# Mutating a minibinder against an Acidobacteriota Smr domain protein

## The starting interface

The starting design was an 81-residue helical minibinder, set against a mostly helical face of an Smr domain-containing protein from an Acidobacteriota bacterium. All structures and binding effects described here were computed, and none was measured.

Target sequence: MKRDPGTTVKACIVCGNDIEDTEWQCPFCKSPQPSQATKGSFASPRKEQIRTVNLKEGLPVVEDALSSMRREISDARACRVKVLKLVHGYGSTGTGGKIKQAVQVELASMHLQGQIRMYVVGDDYAVSVAGQELRARYPELLRSRRQDFENRGITFVEL

Starting binder sequence: QEALTEEEEREFEVELRKFEKLYKRAERNPSPRLRQAFQQVLPVVRNFKTSSPEMQKRQYATIVRLMKQARERIAREARRQ

Here is the predicted structure of the unmutated complex.
């Protein structure tokens, strides 16, 4: 897909979908977007048990997003992080998200191999037993429930 | 990338049938570990079936491996009974 050179794009900080860089509110998840020059505010403090990772940073191709995910999982484990919230988007139709699909396949493989304890896709996070149990284990997850519930652009990974 | 070859499609269908048979057995004898494993793999397999040919070709080897790994995990659980 070619972009108009006069139009720039960014990833929504909450769901990861591509949006115009001038958008102050994501048209997909309705979340407010920070004003320009928001560097430094997209990283969770490393001392927390829950860390947010934006796999869409820099609008990567699928393989680069997966490489970033593997690196972030390794780093999070070394830092004793308990839960990663991965922001990956889902595409404009909700079914065309190549990064989302690739991430879920990789996480399913990691889970079966015992490399992660579990994961919960954002589509199921609010209502599934797995999502409810994850929030019971880590009550801090409730602080962001408005952004997380029904957010098809994120996936939680328990390490 | 191209679409799946006929051989790849046949292998996928064979592994899918084995996976679905085990899923039906797991529903009748639910263990928490088996239930979780199938709940994590089943949506991924369904999404693969409706993916573009490009994505299917990219993910094929991993999807087949996932179904085999799930089957192996079930066999291991059965031996411990």

The binder's helices 2 and 3 lay along the target helix running from Lys98 to Gln113. In the middle, binder Val41, Val44, Thr62, Ile63 and Leu66 covered a largely nonpolar strip formed by target Val105, Ala108 and Leu112. At one end, binder Gln36 and Gln40 met target His111 and Tyr119. At the other, binder Glu54 and Arg58 formed salt bridges with target Lys98 and Glu63, respectively. Each mutant was made from, and compared with, the running best, initially this design.

## The central strip and its borders

The first mutant combined V41F and T62I, at binder residues that touched target Leu112 and Val105, respectively. It was predicted to perform worse than the running best against the target. No reliable binding pose emerged, so the cause was unclear, although the larger side chains may have crowded the interface.

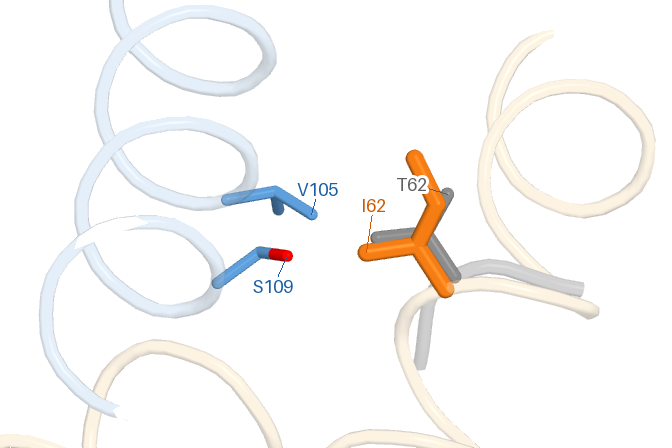
T62I beside target Val105 and Ser109, with the old side chain gray, the new one orange and target residues blue. Each close-up shows one of several predicted models, with close polar atoms joined by dashes; the text goes by what most predictions agree on, which may be fewer bonds.

M55E, L66G and Q69R came next. Binder Met55 had rested on target Lys98 and Gln101, Leu66 on target Ala108, Ser109 and Leu112, and Gln69 on target Leu112 and Gln113. Predicted affinity decreased sharply, and the complex could not be modelled with confidence. Glycine removes a packing side chain and tends to destabilize helices, but either new charge could also have contributed.

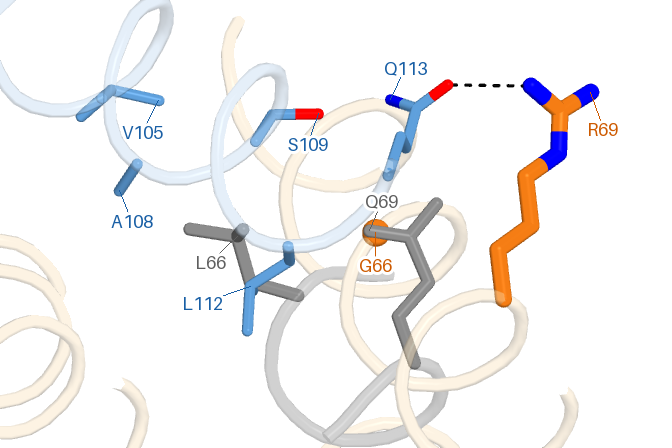
L66G and Q69R with target Val105, Ala108, Ser109, Leu112 and Gln113.

L66Q and Q69F changed the same two binder neighbors of target Leu112. This mutant showed a large loss in predicted affinity and had no dependable pose. A polar amide at 66 probably suited the nonpolar strip poorly, though the ring at 69 was not tested separately.

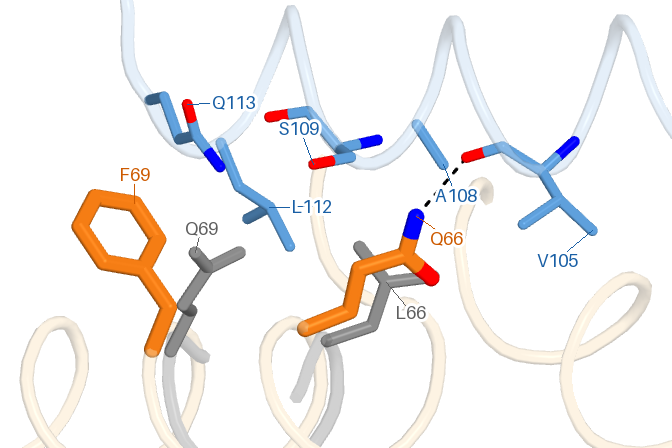
L66Q and Q69F with target Val105, Ala108, Ser109, Leu112 and Gln113.

Q40H was paired with L66I. Binder Gln40 had packed against and hydrogen-bonded with target Tyr119, while Leu66 covered target Ala108, Ser109 and Leu112. Modelled binding improved, and both mutations were carried forward. His40 lay against target His111 and Tyr119, and Ile66 reached target Val105 while retaining Ser109 and Leu112. Ring packing and a better-fitting branched side chain were both plausible explanations.

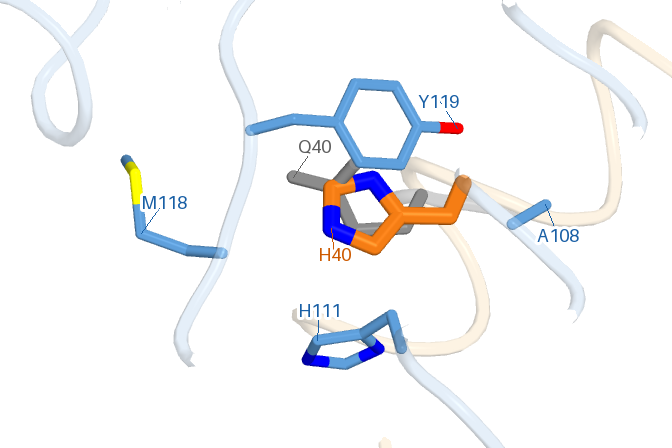
Q40H with target Ala108, His111, Met118 and Tyr119.

M55D, I63V and R73E altered binder contacts with target Lys98, Val105 and Leu112, respectively, including a hydrogen bond from Arg73 to the Leu112 backbone. The substitutions greatly reduced predicted affinity. Asp55 formed a salt bridge with target Lys98, but Val63 only grazed target Val105 and Glu73 made no lasting contact. The new charge pair apparently could not offset the lost packing.

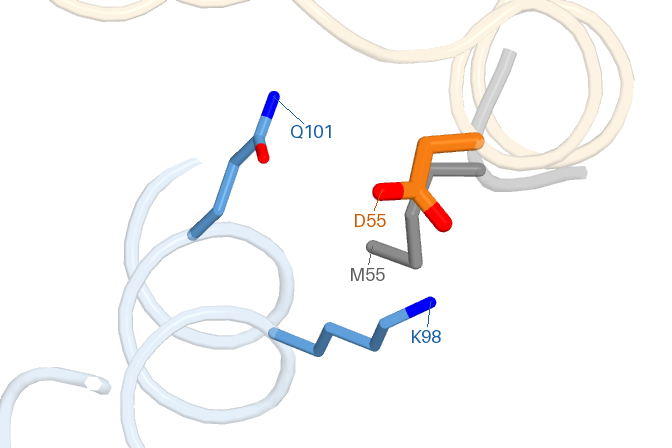
M55D with target Lys98 and Gln101.

H40F and I63F placed phenylalanines where the binder had touched target His111 and Tyr119, and target Val105. Relative to the running best, the computed result was far worse. Phe40 kept its neighbors and added target Leu112, but Phe63 lost steady contact with the target. Binder Pro43, Arg46 and Asn47 gained contacts while Val44 left target Gln104, suggesting that the binder had shifted, perhaps to accommodate the ring at 63.

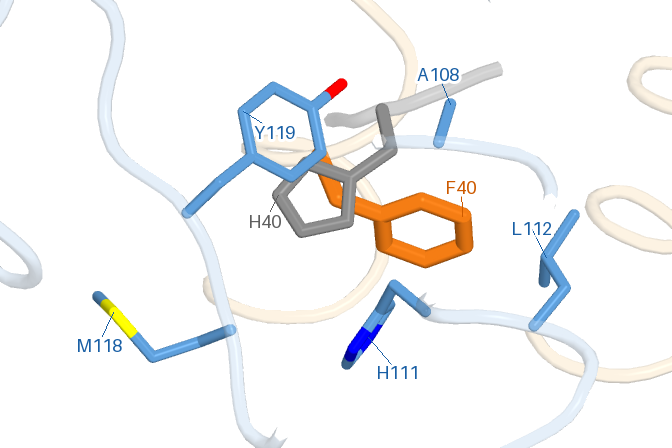
H40F with target Ala108, His111, Leu112, Met118 and Tyr119.

## The two ends of helix 3

M55Y and R73L replaced binder residues that contacted target Lys98 and Leu112, respectively. The mutant was predicted to perform on par with the running best and was not kept. Tyr55 packed against target Gln101, and Leu73 scarcely reached target Leu112. Binder Ser51 and Gln59 lost their hydrogen bonds to target Gln101, while binder Arg33 gained bonds to target His111, so the changes may have balanced.

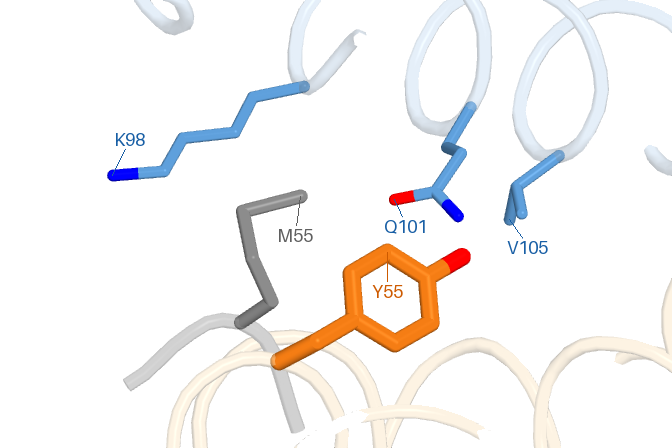
M55Y with target Lys98, Gln101 and Val105.

R58L and Q69L replaced the binder's salt bridge to target Glu63 and a glutamine resting on target Leu112. Predicted affinity increased, and this mutant became the running best. Leu58 packed against target Val62 and Glu63, and Leu69 against target Leu112 and Gln113. Exposed salt bridges often contribute little because water competes for the charges, so nonpolar coverage may have been worth more, although neither leucine could be credited alone.

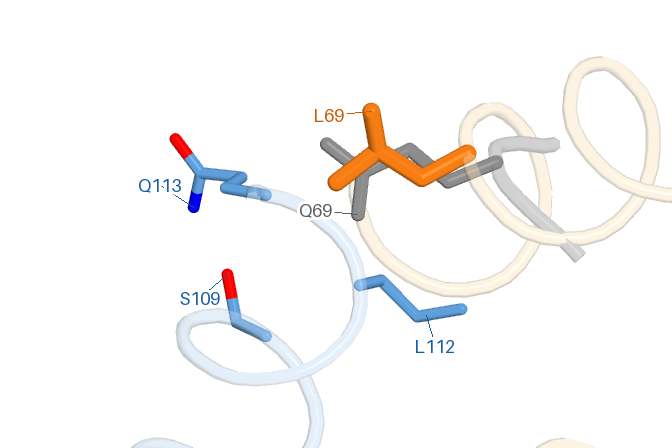
Q69L with target Ser109, Leu112 and Gln113.

R28A changed a helix 1 residue with no persistent target contact, and L58F enlarged the side chain beside target Val62 and Glu63. Predicted affinity was essentially unchanged, and neither mutation was retained. Phe58 also reached target Leu66, but the salt bridge between binder Glu54 and target Lys98 disappeared, possibly cancelling any gain.

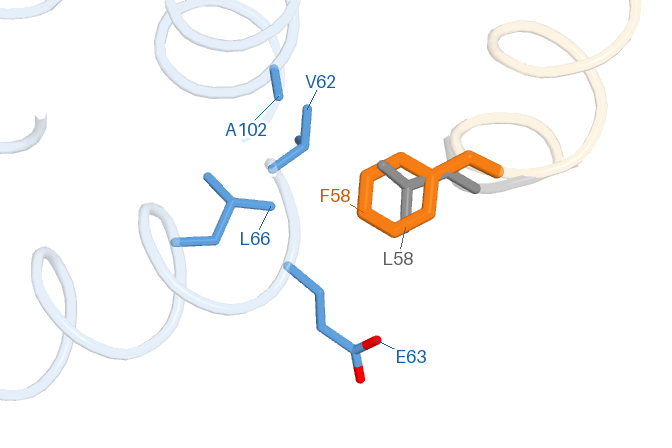
L58F with target Val62, Glu63, Leu66 and Ala102.

F48Y and M55W followed. Binder Phe48 had just brushed target Gln101, while Met55 lay on target Lys98 and Gln101. Modelled binding suffered badly. Tyr48 made no steady contact, whereas Trp55 added target Ala102 and a hydrogen bond to Gln101. However, binder Ser51, Glu54 and Leu58 lost contacts with target Gln101, Lys98 and Val62, respectively, suggesting that the bulky indole displaced its neighbors.

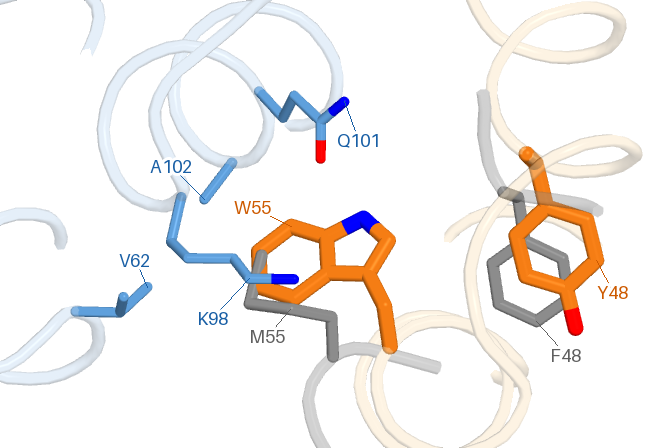
M55W and F48Y with target Val62, Lys98, Gln101 and Ala102.

M55D, Q59N and R65T shortened three binder side chains. Met55 had touched target Lys98 and Gln101, Gln59 had hydrogen-bonded to that glutamine, and Arg65 had skimmed target Ser109 and Gln113. The substitutions strongly reduced predicted affinity and left no convincing pose. The shorter residues may have failed to reach the target, and all three favor helices less than those they replaced.

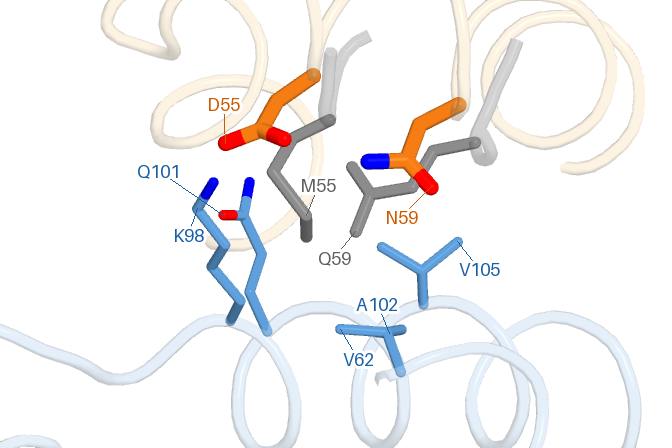
M55D and Q59N with target Val62, Lys98, Gln101, Ala102 and Val105.

E54K and I63R introduced positive charges at the binder's contacts with target Lys98 and Val105. The prediction was far worse than for the running best, with no trustworthy pose. Lys54 could have repelled target Lys98, and Arg63 would have put a charge against a nonpolar surface.

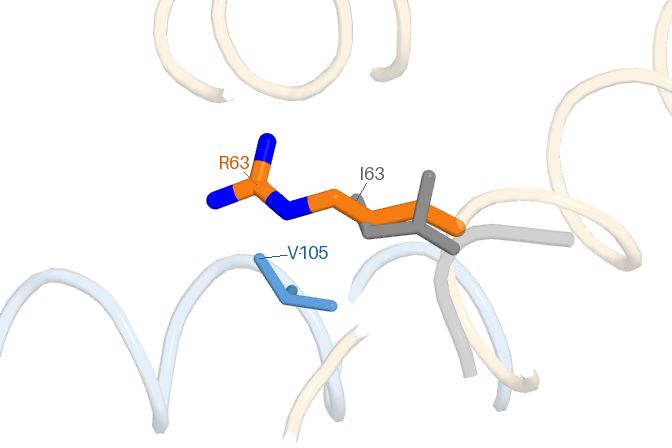
I63R with target Val105.

M55E and R65K again changed the binder methionine on target Lys98 and Gln101 and the arginine lightly touching target Ser109 and Gln113. The mutant was predicted to perform far worse than the running best. Lys65 hydrogen-bonded to target Gln113, but Glu55 kept only its packing on target Lys98, and binder Glu54 lost its salt bridge. Adjacent acids may have interfered with each other while covering less surface.

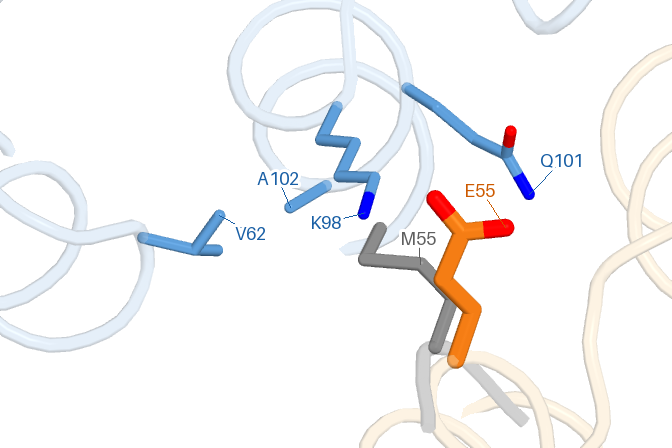
M55E with target Val62, Lys98, Gln101 and Ala102.

## Helix 2, the loop and the facing side of helix 3

V41S, E54Y and R65Y changed a marginal binder contact with target Leu112, the salt bridge to target Lys98, and the light contact with target Ser109 and Gln113. Predicted affinity was roughly maintained, and the running best stood. Ser41 remained marginal, Tyr54 hydrogen-bonded to target Glu63, and Tyr65 packed against target Gln113. Binder Gln36 lost target His111, while other residues gained packing. The salt bridge therefore seemed replaceable, at least in this combination.

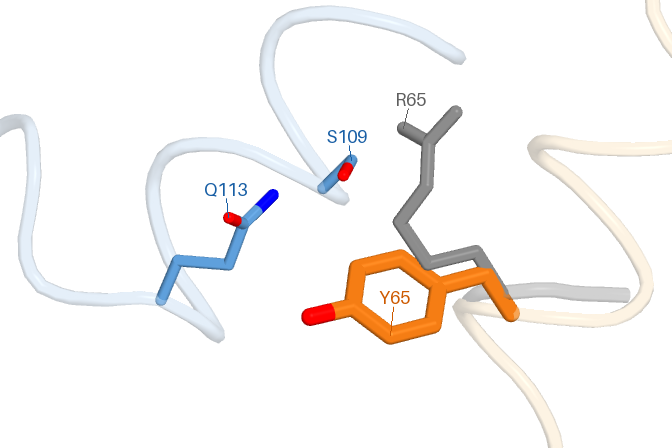
R65Y with target Ser109 and Gln113.

A37I, V44I and R65H were made together. Binder Ala37 and Arg65 had only grazed the target, whereas Val44 sat against target Gln104, Val105 and Ala108. The mutant showed a loss in predicted affinity. Ile37 packed on target Leu112 and His65 stayed peripheral, but Ile44 retained only target Val105, suggesting that valine fitted this spot more closely.

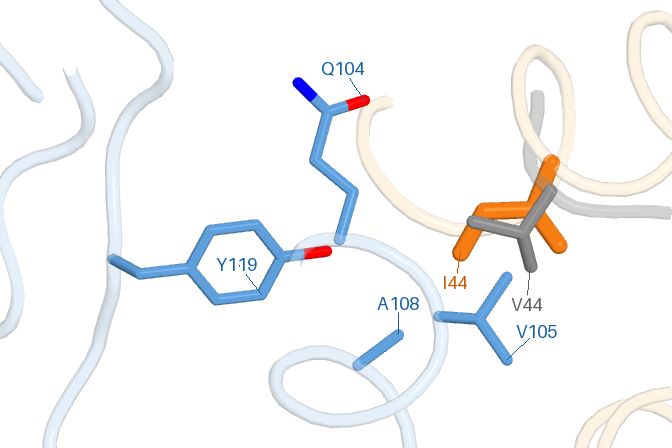
V44I with target Gln104, Val105, Ala108 and Tyr119.

M55Y, L58R and R65Q altered binder packing on target Lys98 and Gln101, packing on target Val62 and Glu63, and the faint contact near target Gln113. Modelled binding suffered severely. Tyr55 touched target Gln101, but Arg58 did not recover its original salt bridge, and neither it nor Gln65 held a contact. Because M55Y had been tolerated in an earlier combination, losing Leu58 was a plausible cause.

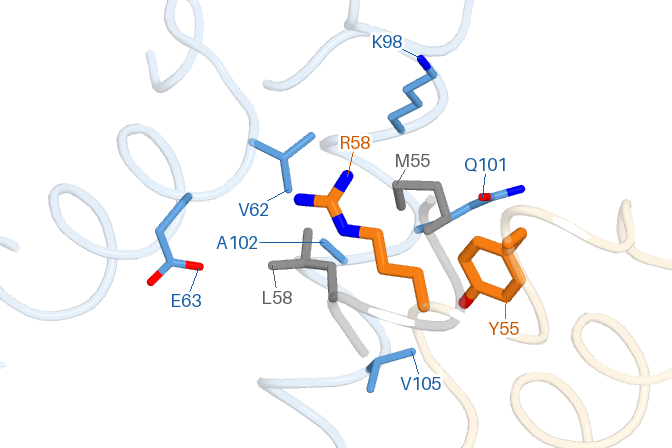
M55Y and L58R with target Val62, Glu63, Lys98, Gln101, Ala102 and Val105.

F38L, N47L and S51M came next. Binder Phe38 had no stable target contact, Asn47 brushed target Gln101, and Ser51 hydrogen-bonded to it. The substitutions enhanced predicted affinity and were carried forward. Leu47 packed against target Gln101 and Gln104, Met51 against Gln101, and Leu38 lightly met target Leu112. Binder Gln59 exchanged its hydrogen bond for packing on target Ala102 and Val105. Covering the glutamines' methylene groups may have been more valuable than bonding to their exposed amides.

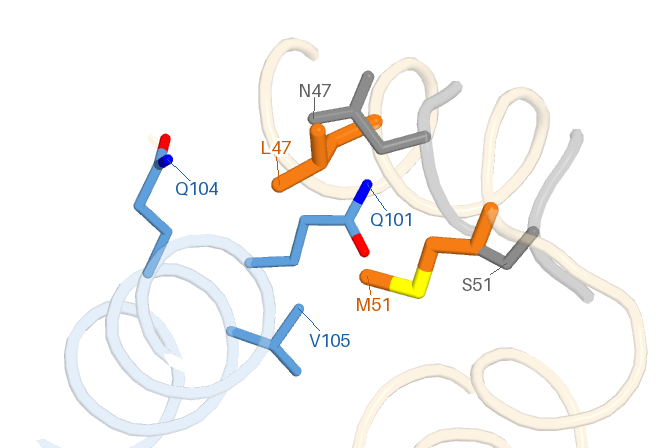
N47L and S51M with target Gln101, Gln104 and Val105.

A37Y, M55K and I66F changed a binder alanine close to target His111 and Leu112, the methionine on target Lys98, and the isoleucine spanning target Val105, Ala108, Ser109 and Leu112. The computed result was far worse than the running best, and no pose was reliable. Crowding by either ring, or repulsion between binder Lys55 and target Lys98, could have been responsible.

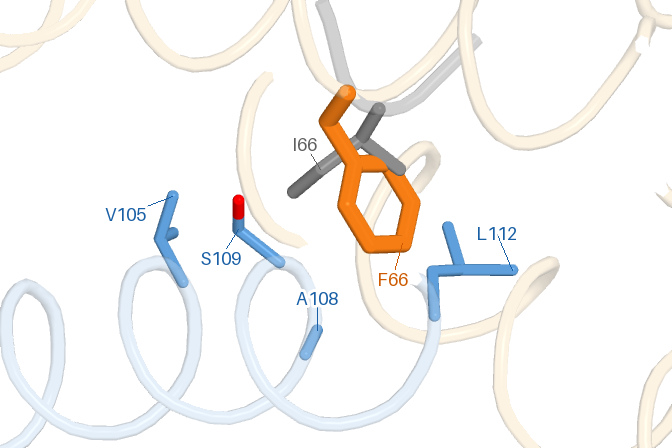
I66F, overlaid on the earlier design's pose, with target Val105, Ala108, Ser109 and Leu112.

## What the predictions favored

The best design overall carried F38L, Q40H, N47L, S51M, R58L, L66I and Q69L. It was predicted to bind far better than the start, with a confidently modelled interface.

Final binder sequence: QEALTEEEEREFEVELRKFEKLYKRAERNPSPRLRQALQHVLPVVRLFKTMSPEMQKLQYATIVRIMKLARERIAREARRQ

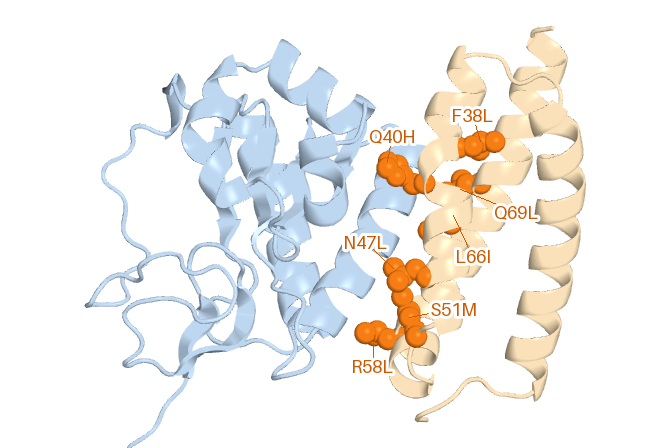
The final complex, with the target pale blue, the binder pale orange and side chains differing from the start as orange spheres.

The predictions favored closely fitting aliphatic side chains over the target's Val105, Ala108 and Leu112 strip, supplied by binder Val44, Ile63 and Ile66 and supported by Val41, Thr62 and Leu69. They also favored histidine at binder position 40 against target His111 and Tyr119, leucine or phenylalanine at 58 against target Val62, and flexible nonpolar residues at 47 and 51 over target Gln101. Methionine remained the preferred residue at 55, beside target Lys98.

Because mutations were always combined, these preferences were inferences. The changes to avoid were those seen in mutants with much weaker predicted binding: a charge or tryptophan at binder position 55, a smaller, aromatic or charged residue at 63, and glycine, glutamine or phenylalanine at 66. An added salt bridge or hydrogen bond was generally not predicted to compensate for disturbed packing.